# Fitting a nanobody to a phage connector protein

How do you grip a surface where acids, bases and greasy side chains sit side by side? On this mostly helical face of a Lactococcus phage gp6-like head-tail connector protein, a charge that suits one residue may repel its neighbor.

Target: MDLKEYKEQIKEKLEFLQEPQKPDDAAYMKHYEMVLDFVIDKVLNDVSLYTHIPIEEFPDSIFQTIVMLASNFIDSFGLINDEETNANQDIKEISEGDTKVVYADKRLRLQQSLSSSSINGNFTALLNSVRRLP

Starting nanobody: QVQLQESGGGLVQAGGSLRLSCAASGSISGISAMGWYRQAPGKQRELVAAIIRSGKTYYANSVKGRFTISRDNAANTVYLQMNSLKPEDTAVYYCNVEMITPGGYRYSYWGQGTQVTVSS

In silico complex, binder last:
């Protein structure tokens, strides 16, 4: 598999699950992209170690599990949307009557859909089904 | 520890150019971003330009089109080419290196700073 393309596909899904709150702020977006890249690499390595499968040989069946593990890791540690990170929320979106509410509802529904499909299976159950002996 | 060696600052007339460099050494595995911040008197330190591990670059709006960041991965060195300099660019420029550990903690390392002065 093309690892760069695989990582970009994961990142595209994470951008839906972990929407950047200040997309016009270069310092924020630098940090946001750093966190996504770090988490993707971490989860890929952790899953490889757990399954004993080299990353280049991952079956397609675990792609969605990788995305959900990455998203859950970001949430668990408040890496992107922590309250402290978001202290300077865009007041223009609130004061100007912008599309803030519409974006939140769309993103929330998407996140809930992905979580629901993950809930039908145990993360370790799926990973164990593909796991190799060392 | 990470050690940073900066060079390239100085005095230049408006419209001129300077090239800053910053070499990182020491425990440098796991560098996630390299770049420059600047601080003018009475102002907060602000991002000027950064390049992250993937090679993506980020620029403050005030320098887009005039400044270019690049990286030599073999030498763990980042360069800032500053063209069309303006008096507003006068500041101390700090090299910055960021690392993220496997546990998600972020460390920032800062250079000593180099003065850039742009005369009218």
């Amino acid at each position: 598999m093309d690892l760069k393309e695989y990582k970009e596909q994961i990142k595209e899904k994470l951008e839906f699950l972990q929407e950047p709150q200040k997309p016009d702020d270069a310092a924020y977006m630098k940090h946001y992209e750093m966190v996504l890249d770090f988490v993707i690499d971490k989860v890929l390595n952790d899953v490889s170690l757990y399954t004993h499968i080299p990353i280049e040989e991952f079956p397609d069946s675990i792609f969605q599990t990788i995305v959900m593990l990455a998203s859950n890791f970001i949430d668990s540690f408040g890496l992107i949307n922590d309250e402290e990170t978001n202290a300077n929320q865009d007041i223009k979106e609130i004061s100007e009557g912008d599309t803030k509410v519409v974006y939140a509802d769309k993103r929330l529904r998407l996140q809930q859909s992905l979580s629901s499909s993950s809930i039908n299976g145990n993360f370790t159950a799926l990973l164990n089904s593909v796991r190799r002996l060392p | 520890q990470v050690q940073l060696q900066e060079s390239g600052g100085g005095l230049v007339q408006a419209g001129g150019s300077l090239r800053l460099s910053c070499a990182a050494s020491g425990s440098i595995s796991g560098i996630s971003a390299m770049g420059w911040y600047r601080q003018a008197p009475g102002k907060q330190r602000e991002l000027v330009a950064a390049i992250i591990r993937s090679g993506k670059t980020y620029y403050a709006n005030s320098v887009k089109g005039r400044f270019t960041i690049s990286r030599d991965n073999a030498a763990n060195t980042v360069y800032l080419q500053m063209n069309s300099l303006k008096p507003e660019d006068t500041a101390v420029y700090y090299c910055n290196v960021e690392m993220i550990t496997p546990g998600g903690y972020r460390y920032s390392y800062w250079g000593q700073g180099t003065q850039v002065t742009v005369s009218s």

Every structure and binding effect here comes from computational prediction, not experiment. Numbering is sequential along each chain, not an antibody scheme. Changes are always in the nanobody, and each mutant is compared with the parent, the best design so far.

## Tyr58Arg + Glu98Arg

Q: What do two arginines do?

A: They are predicted to be very harmful, leaving no reliable pose. In the parent, CDR2's Tyr58 lies against target Met29 and Lys30, while CDR3's Glu98 forms a salt bridge with that lysine. Both arginines would probably repel it.

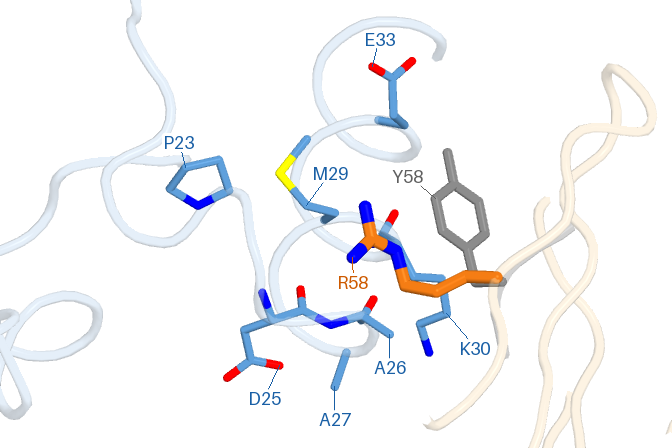
Tyr58Arg overlaid near target Met29, Lys30 and Glu33, with the old side chain gray, the new orange and target residues blue. Throughout, dashed lines are the polar contacts of just the one model drawn; some don't hold up in repeat predictions, and the text doesn't count them.

## Ala50Asp + Ile52Pro

Q: Can CDR2 take an acid and a proline?

A: The predicted effect is strongly negative, and docking becomes uncertain. Ala50 touches target Lys30, and Ile52 rests on target Met34. Aspartate might suit the lysine, but burying a charge is costly, and proline may distort the backbone.

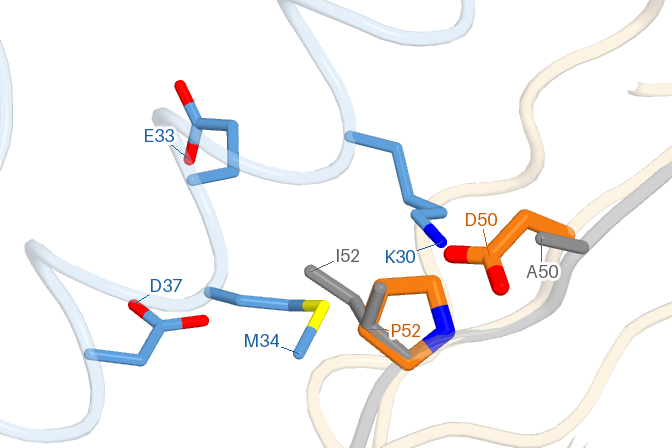
Ala50Asp + Ile52Pro overlaid near target Lys30 and Met34.

## Tyr58Asp + Gly103Leu

Q: How does this CDR2 and CDR3 pair fare?

A: The modelled interaction gets much weaker, without a dependable pose. Aspartate lacks the ring that covers target Met29 and Lys30. Gly103 has no steady contact, though replacing it could restrict CDR3.

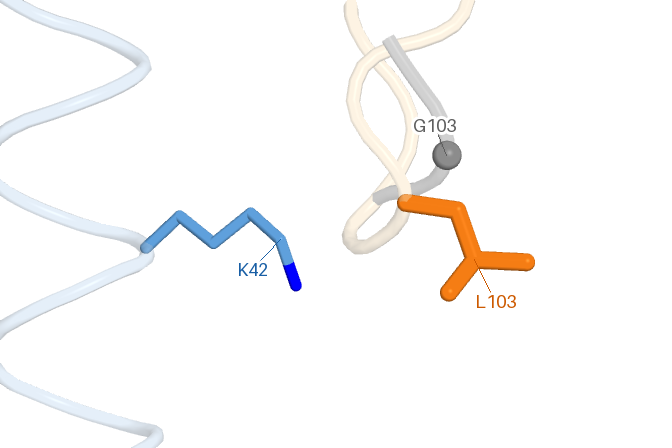
Gly103Leu overlaid near target Lys42.

## Ser32Arg + Tyr58His

Q: What about arginine in CDR1 and a different ring at 58?

A: The pair is predicted to be very harmful, and placement is unreliable. Ser32 only grazes target Met34. Arginine may crowd that spot, or histidine may be too small and polar to replace tyrosine.

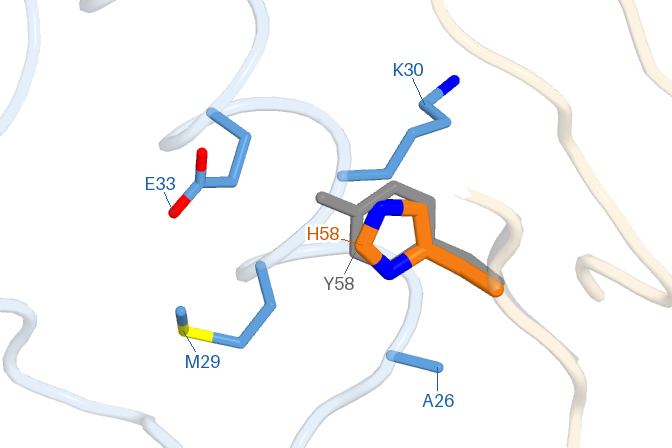
Tyr58His overlaid near target Met29 and Lys30.

## Ser54Glu + Arg106Leu

Q: What if CDR2 gains an acid and CDR3 loses a base?

A: The predicted effect is positive, making this the parent. Ser54 hardly reaches target Asp37, whereas Glu54 forms a salt bridge with target Lys11, despite nearby Glu33 and Asp37. Arg106 lay against target His31; Leu106 brushes target Met34. Either the bridge or the lost positive charge could be responsible.

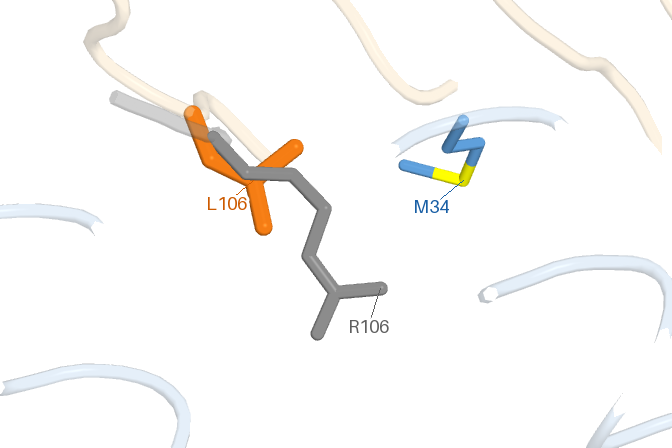
Arg106Leu near target Met34, with both designs overlaid.

## Ile52Met + Lys56Arg + Tyr107His

Q: How do three fairly conservative swaps perform?

A: The modelled interaction gets stronger, and all three carry forward. Ile52 now sits on target Glu33, and flexible Met52 reaches Met34 too. Arg56 keeps lysine's salt bridges to target Glu15 and Glu33 and adds packing on Glu33. Neither residue at CDR3 position 107 makes steady contact, so closer CDR2 packing is a plausible explanation.

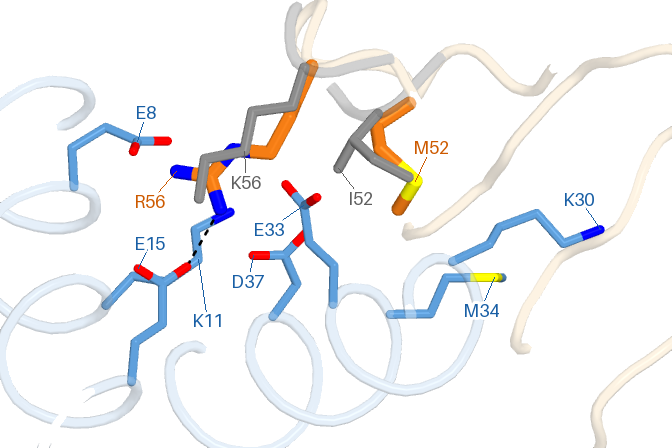
Ile52Met + Lys56Arg near target Glu15, Glu33 and Met34.

## Glu98Pro + Tyr105His

Q: What follows from these CDR3 changes?

A: The predicted effect is heavily negative, with no trustworthy pose. Glu98 pairs with target Lys30 and hydrogen-bonds to target His31, which proline's side chain cannot do. Tyr105's contact with target Gln111 may also suffer.

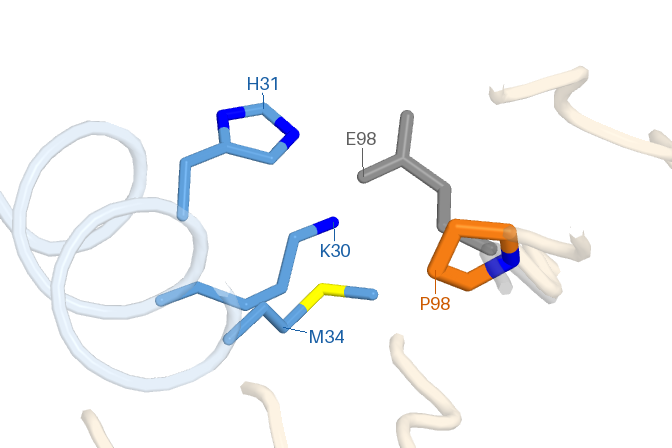
Glu98Pro overlaid near target Lys30 and His31.

## Met52Arg + Tyr58Pro

Q: Does CDR2 accept arginine and proline?

A: They are predicted to be severely harmful, leaving the complex uncertain. Met52 lies across target Glu33 and Met34. Tyr58 now covers target Ala26, Met29, Lys30 and Glu33, hydrogen-bonding to the last. Proline likely forfeits much of this and strains the strand.

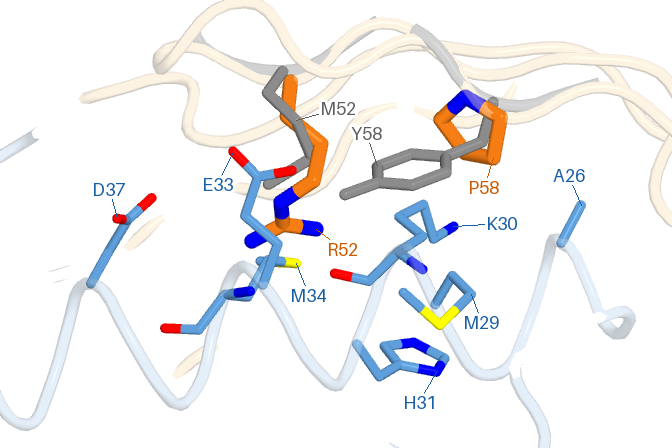
Met52Arg + Tyr58Pro overlaid near target Met29, Glu33 and Met34.

## Tyr58Ser + Gly103Ser

Q: What do two serines bring?

A: A much weaker modelled interaction, and no settled pose. Serine keeps a hydroxyl at 58 but lacks tyrosine's reach toward target Glu33. Gly103 only skims target Gln111 and Leu114, so the missing ring is the likelier cause.

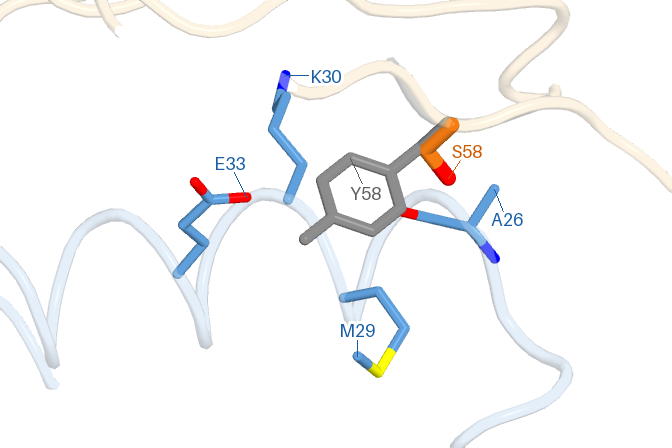
Tyr58Ser overlaid near target Met29 and Glu33.

## Arg56Val + Gly104Ser + Tyr105Arg

Q: How does this trio compare?

A: Its predicted effect is sharply negative, and docking is unreliable. Valine cannot reproduce Arg56's salt bridges to target Glu15 and Glu33. In CDR3, Gly104 lightly touches a patch including target Phe38 and Leu114, and Tyr105 meets target Gln111; changing either may contribute.

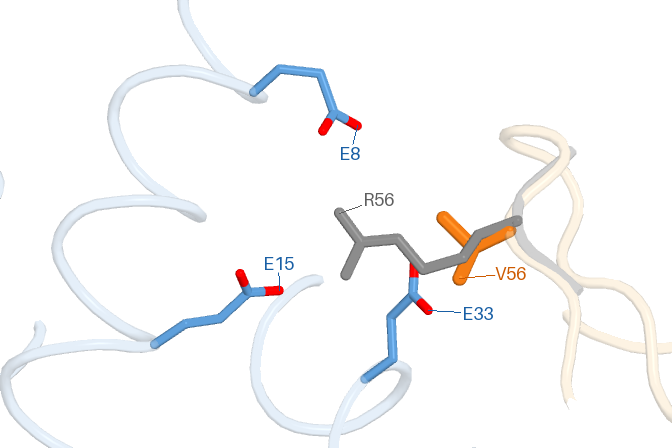
Arg56Val overlaid near target Glu15 and Glu33.

## Met52Glu + Leu106Lys

Q: Can charges replace two hydrophobic residues?

A: This is predicted to be very harmful, with no convincing placement. Met52 rests on target Glu33 and Leu106 now on target Arg107, so each replacement would face a like charge and probably be repelled.

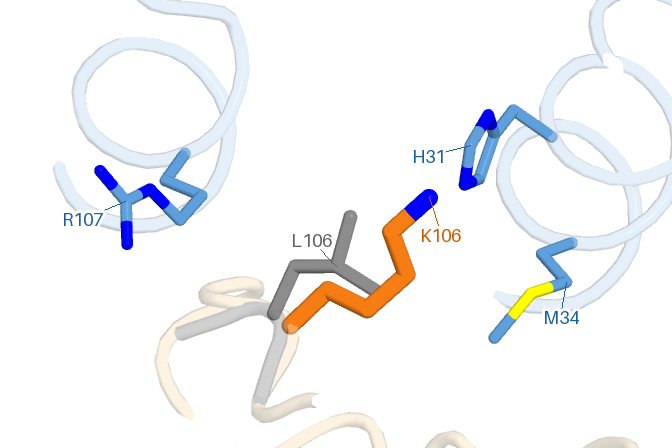
Leu106Lys overlaid near target Met34 and Arg107.

## Tyr58Val + Asn96Trp

Q: What happens when 58 shrinks and 96 grows?

A: The modelled interaction gets far weaker, and the nanobody docks differently. Tyr58 and, faintly, CDR3's Asn96 both touch target Lys30 in the parent. Val58 and Trp96 instead meet Leu133 at the target's C-terminus, suggesting that they fit the original site poorly.

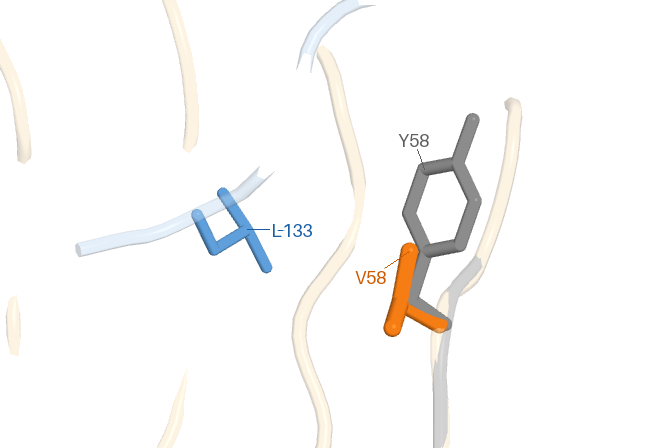
Tyr58Val near target Leu133, with both designs overlaid.

## Glu54Arg + Tyr58Met

Q: What about a charge reversal plus methionine?

A: The predicted effect is negative, and the pose shifts. Glu54 only grazes target Lys4 in this parent; Arg54 pairs with target Asp37 but approaches target Lys7. Met58 keeps tyrosine's packing partners while losing the hydrogen bond to target Glu33. Either could explain the decline.

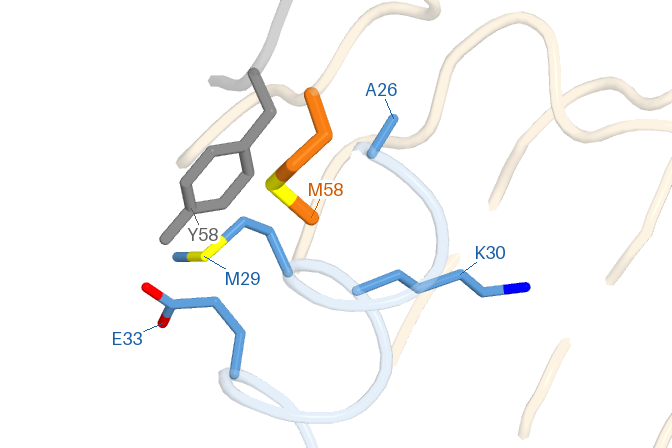
Tyr58Met near target Ala26, Met29, Lys30 and Glu33.

## Glu54Pro + Arg56Leu

Q: What if both CDR2 charges go?

A: Their removal is predicted to be highly harmful, and the pose becomes doubtful. Leucine cannot form Arg56's bridges to target Glu15 and Glu33. Glu54 makes little contact, but proline could reshape its turn.

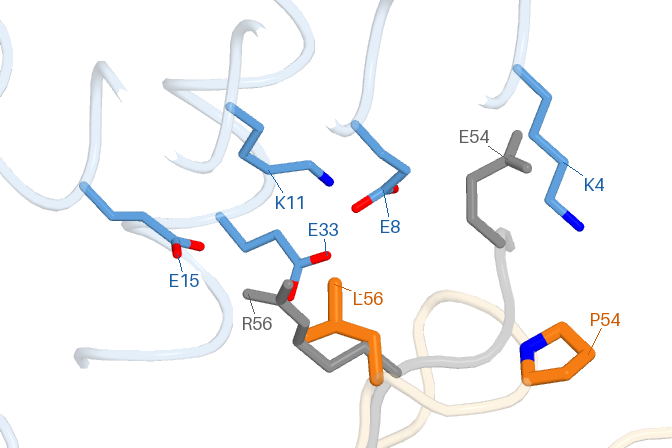
Glu54Pro + Arg56Leu overlaid near target Lys11, Glu15 and Glu33.

## Arg56Leu + Leu106Gly

Q: And Arg56Leu with a different partner?

A: The modelled interaction gets much weaker, with no clear docking. The same salt bridges are given up, and glycine removes the side chain lying against target Arg107. The recurring loss of Arg56 implicates its charge, though it is never changed alone.

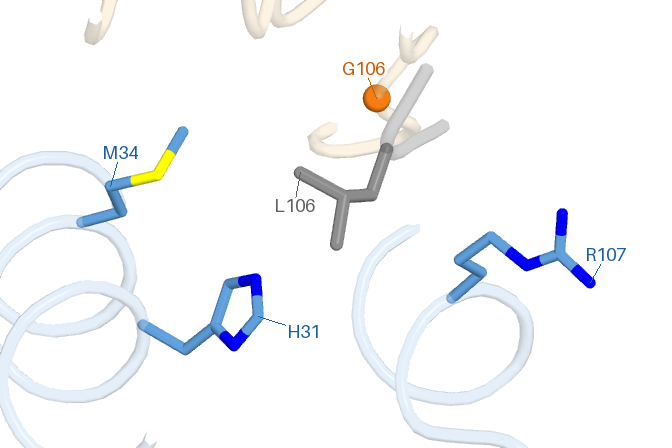
Leu106Gly overlaid near target His31, Met34 and Arg107.

## Ala50Asn + Gly104Pro

Q: How do an amide in CDR2 and a proline in CDR3 fare?

A: They are predicted to be helpful, and both are kept. Asn50 touches target Lys30 as alanine did. Where Gly104 made only glancing contact, Pro104 nestles against target Phe38, Asp41, Lys42 and Leu114, plausibly filling space and steadying the loop. Ser32 gains a hydrogen bond to target Asp37. This comes despite Met52 leaving target Met34, Tyr58 leaving target Lys30, and Arg53 and Glu54 nearing like charges.

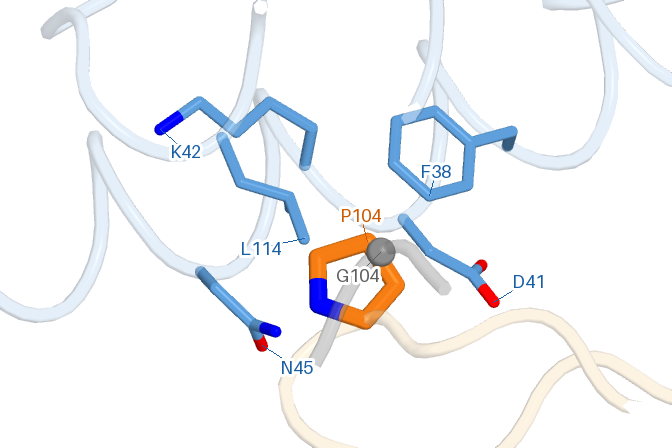
Gly104Pro near target Phe38, Asp41, Lys42 and Leu114, with both designs overlaid.

## What this target wants

The best design carries Ala50Asn + Ile52Met + Ser54Glu + Lys56Arg + Gly104Pro + Arg106Leu + Tyr107His. Its interface is confidently modelled, and its predicted binding is far better than the start's.

Final nanobody: QVQLQESGGGLVQAGGSLRLSCAASGSISGISAMGWYRQAPGKQRELVANIMREGRTYYANSVKGRFTISRDNAANTVYLQMNSLKPEDTAVYYCNVEMITPGPYLHSYWGQGTQVTVSS

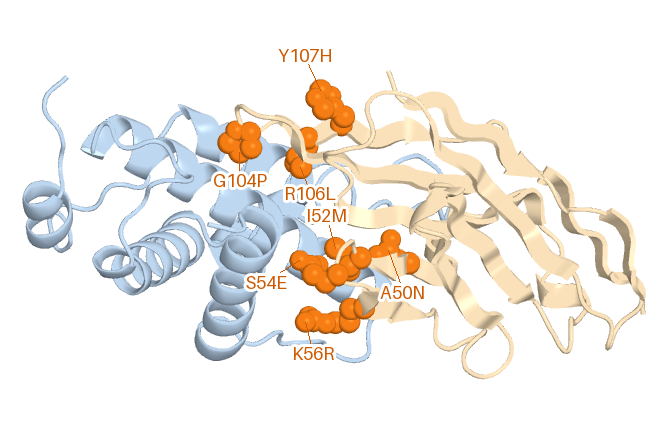
The final complex, with the target pale blue, the nanobody pale orange and changed side chains as orange spheres.

Because changes always come in groups, single-position preferences are inferences. The predictions favor a polar nest for target Lys30: an acid at binder position 98, with hydrogen bonds from framework Tyr37 and from Asn96. They favor a base at 56, here arginine, for target Glu15 and Glu33. Binder Arg53 pairs with target Asp37 and Glu54 with target Lys11, though both have like-charged neighbors.

For packing, they favor tyrosine at 58, covering target Ala26 and Met29 while hydrogen-bonding to Glu33, and an uncharged, hydrophobic residue at 52. In CDR3, Ile100, Pro104, Tyr105 and Leu106 cover the greasy patch formed by target Phe38, Leu110 and Leu114.

The changes to avoid are those shared by mutants with weaker predicted binding: replacing Tyr58 or Glu98, neutralizing 56, putting a charge or proline at 52, and trading Leu106 for lysine or glycine.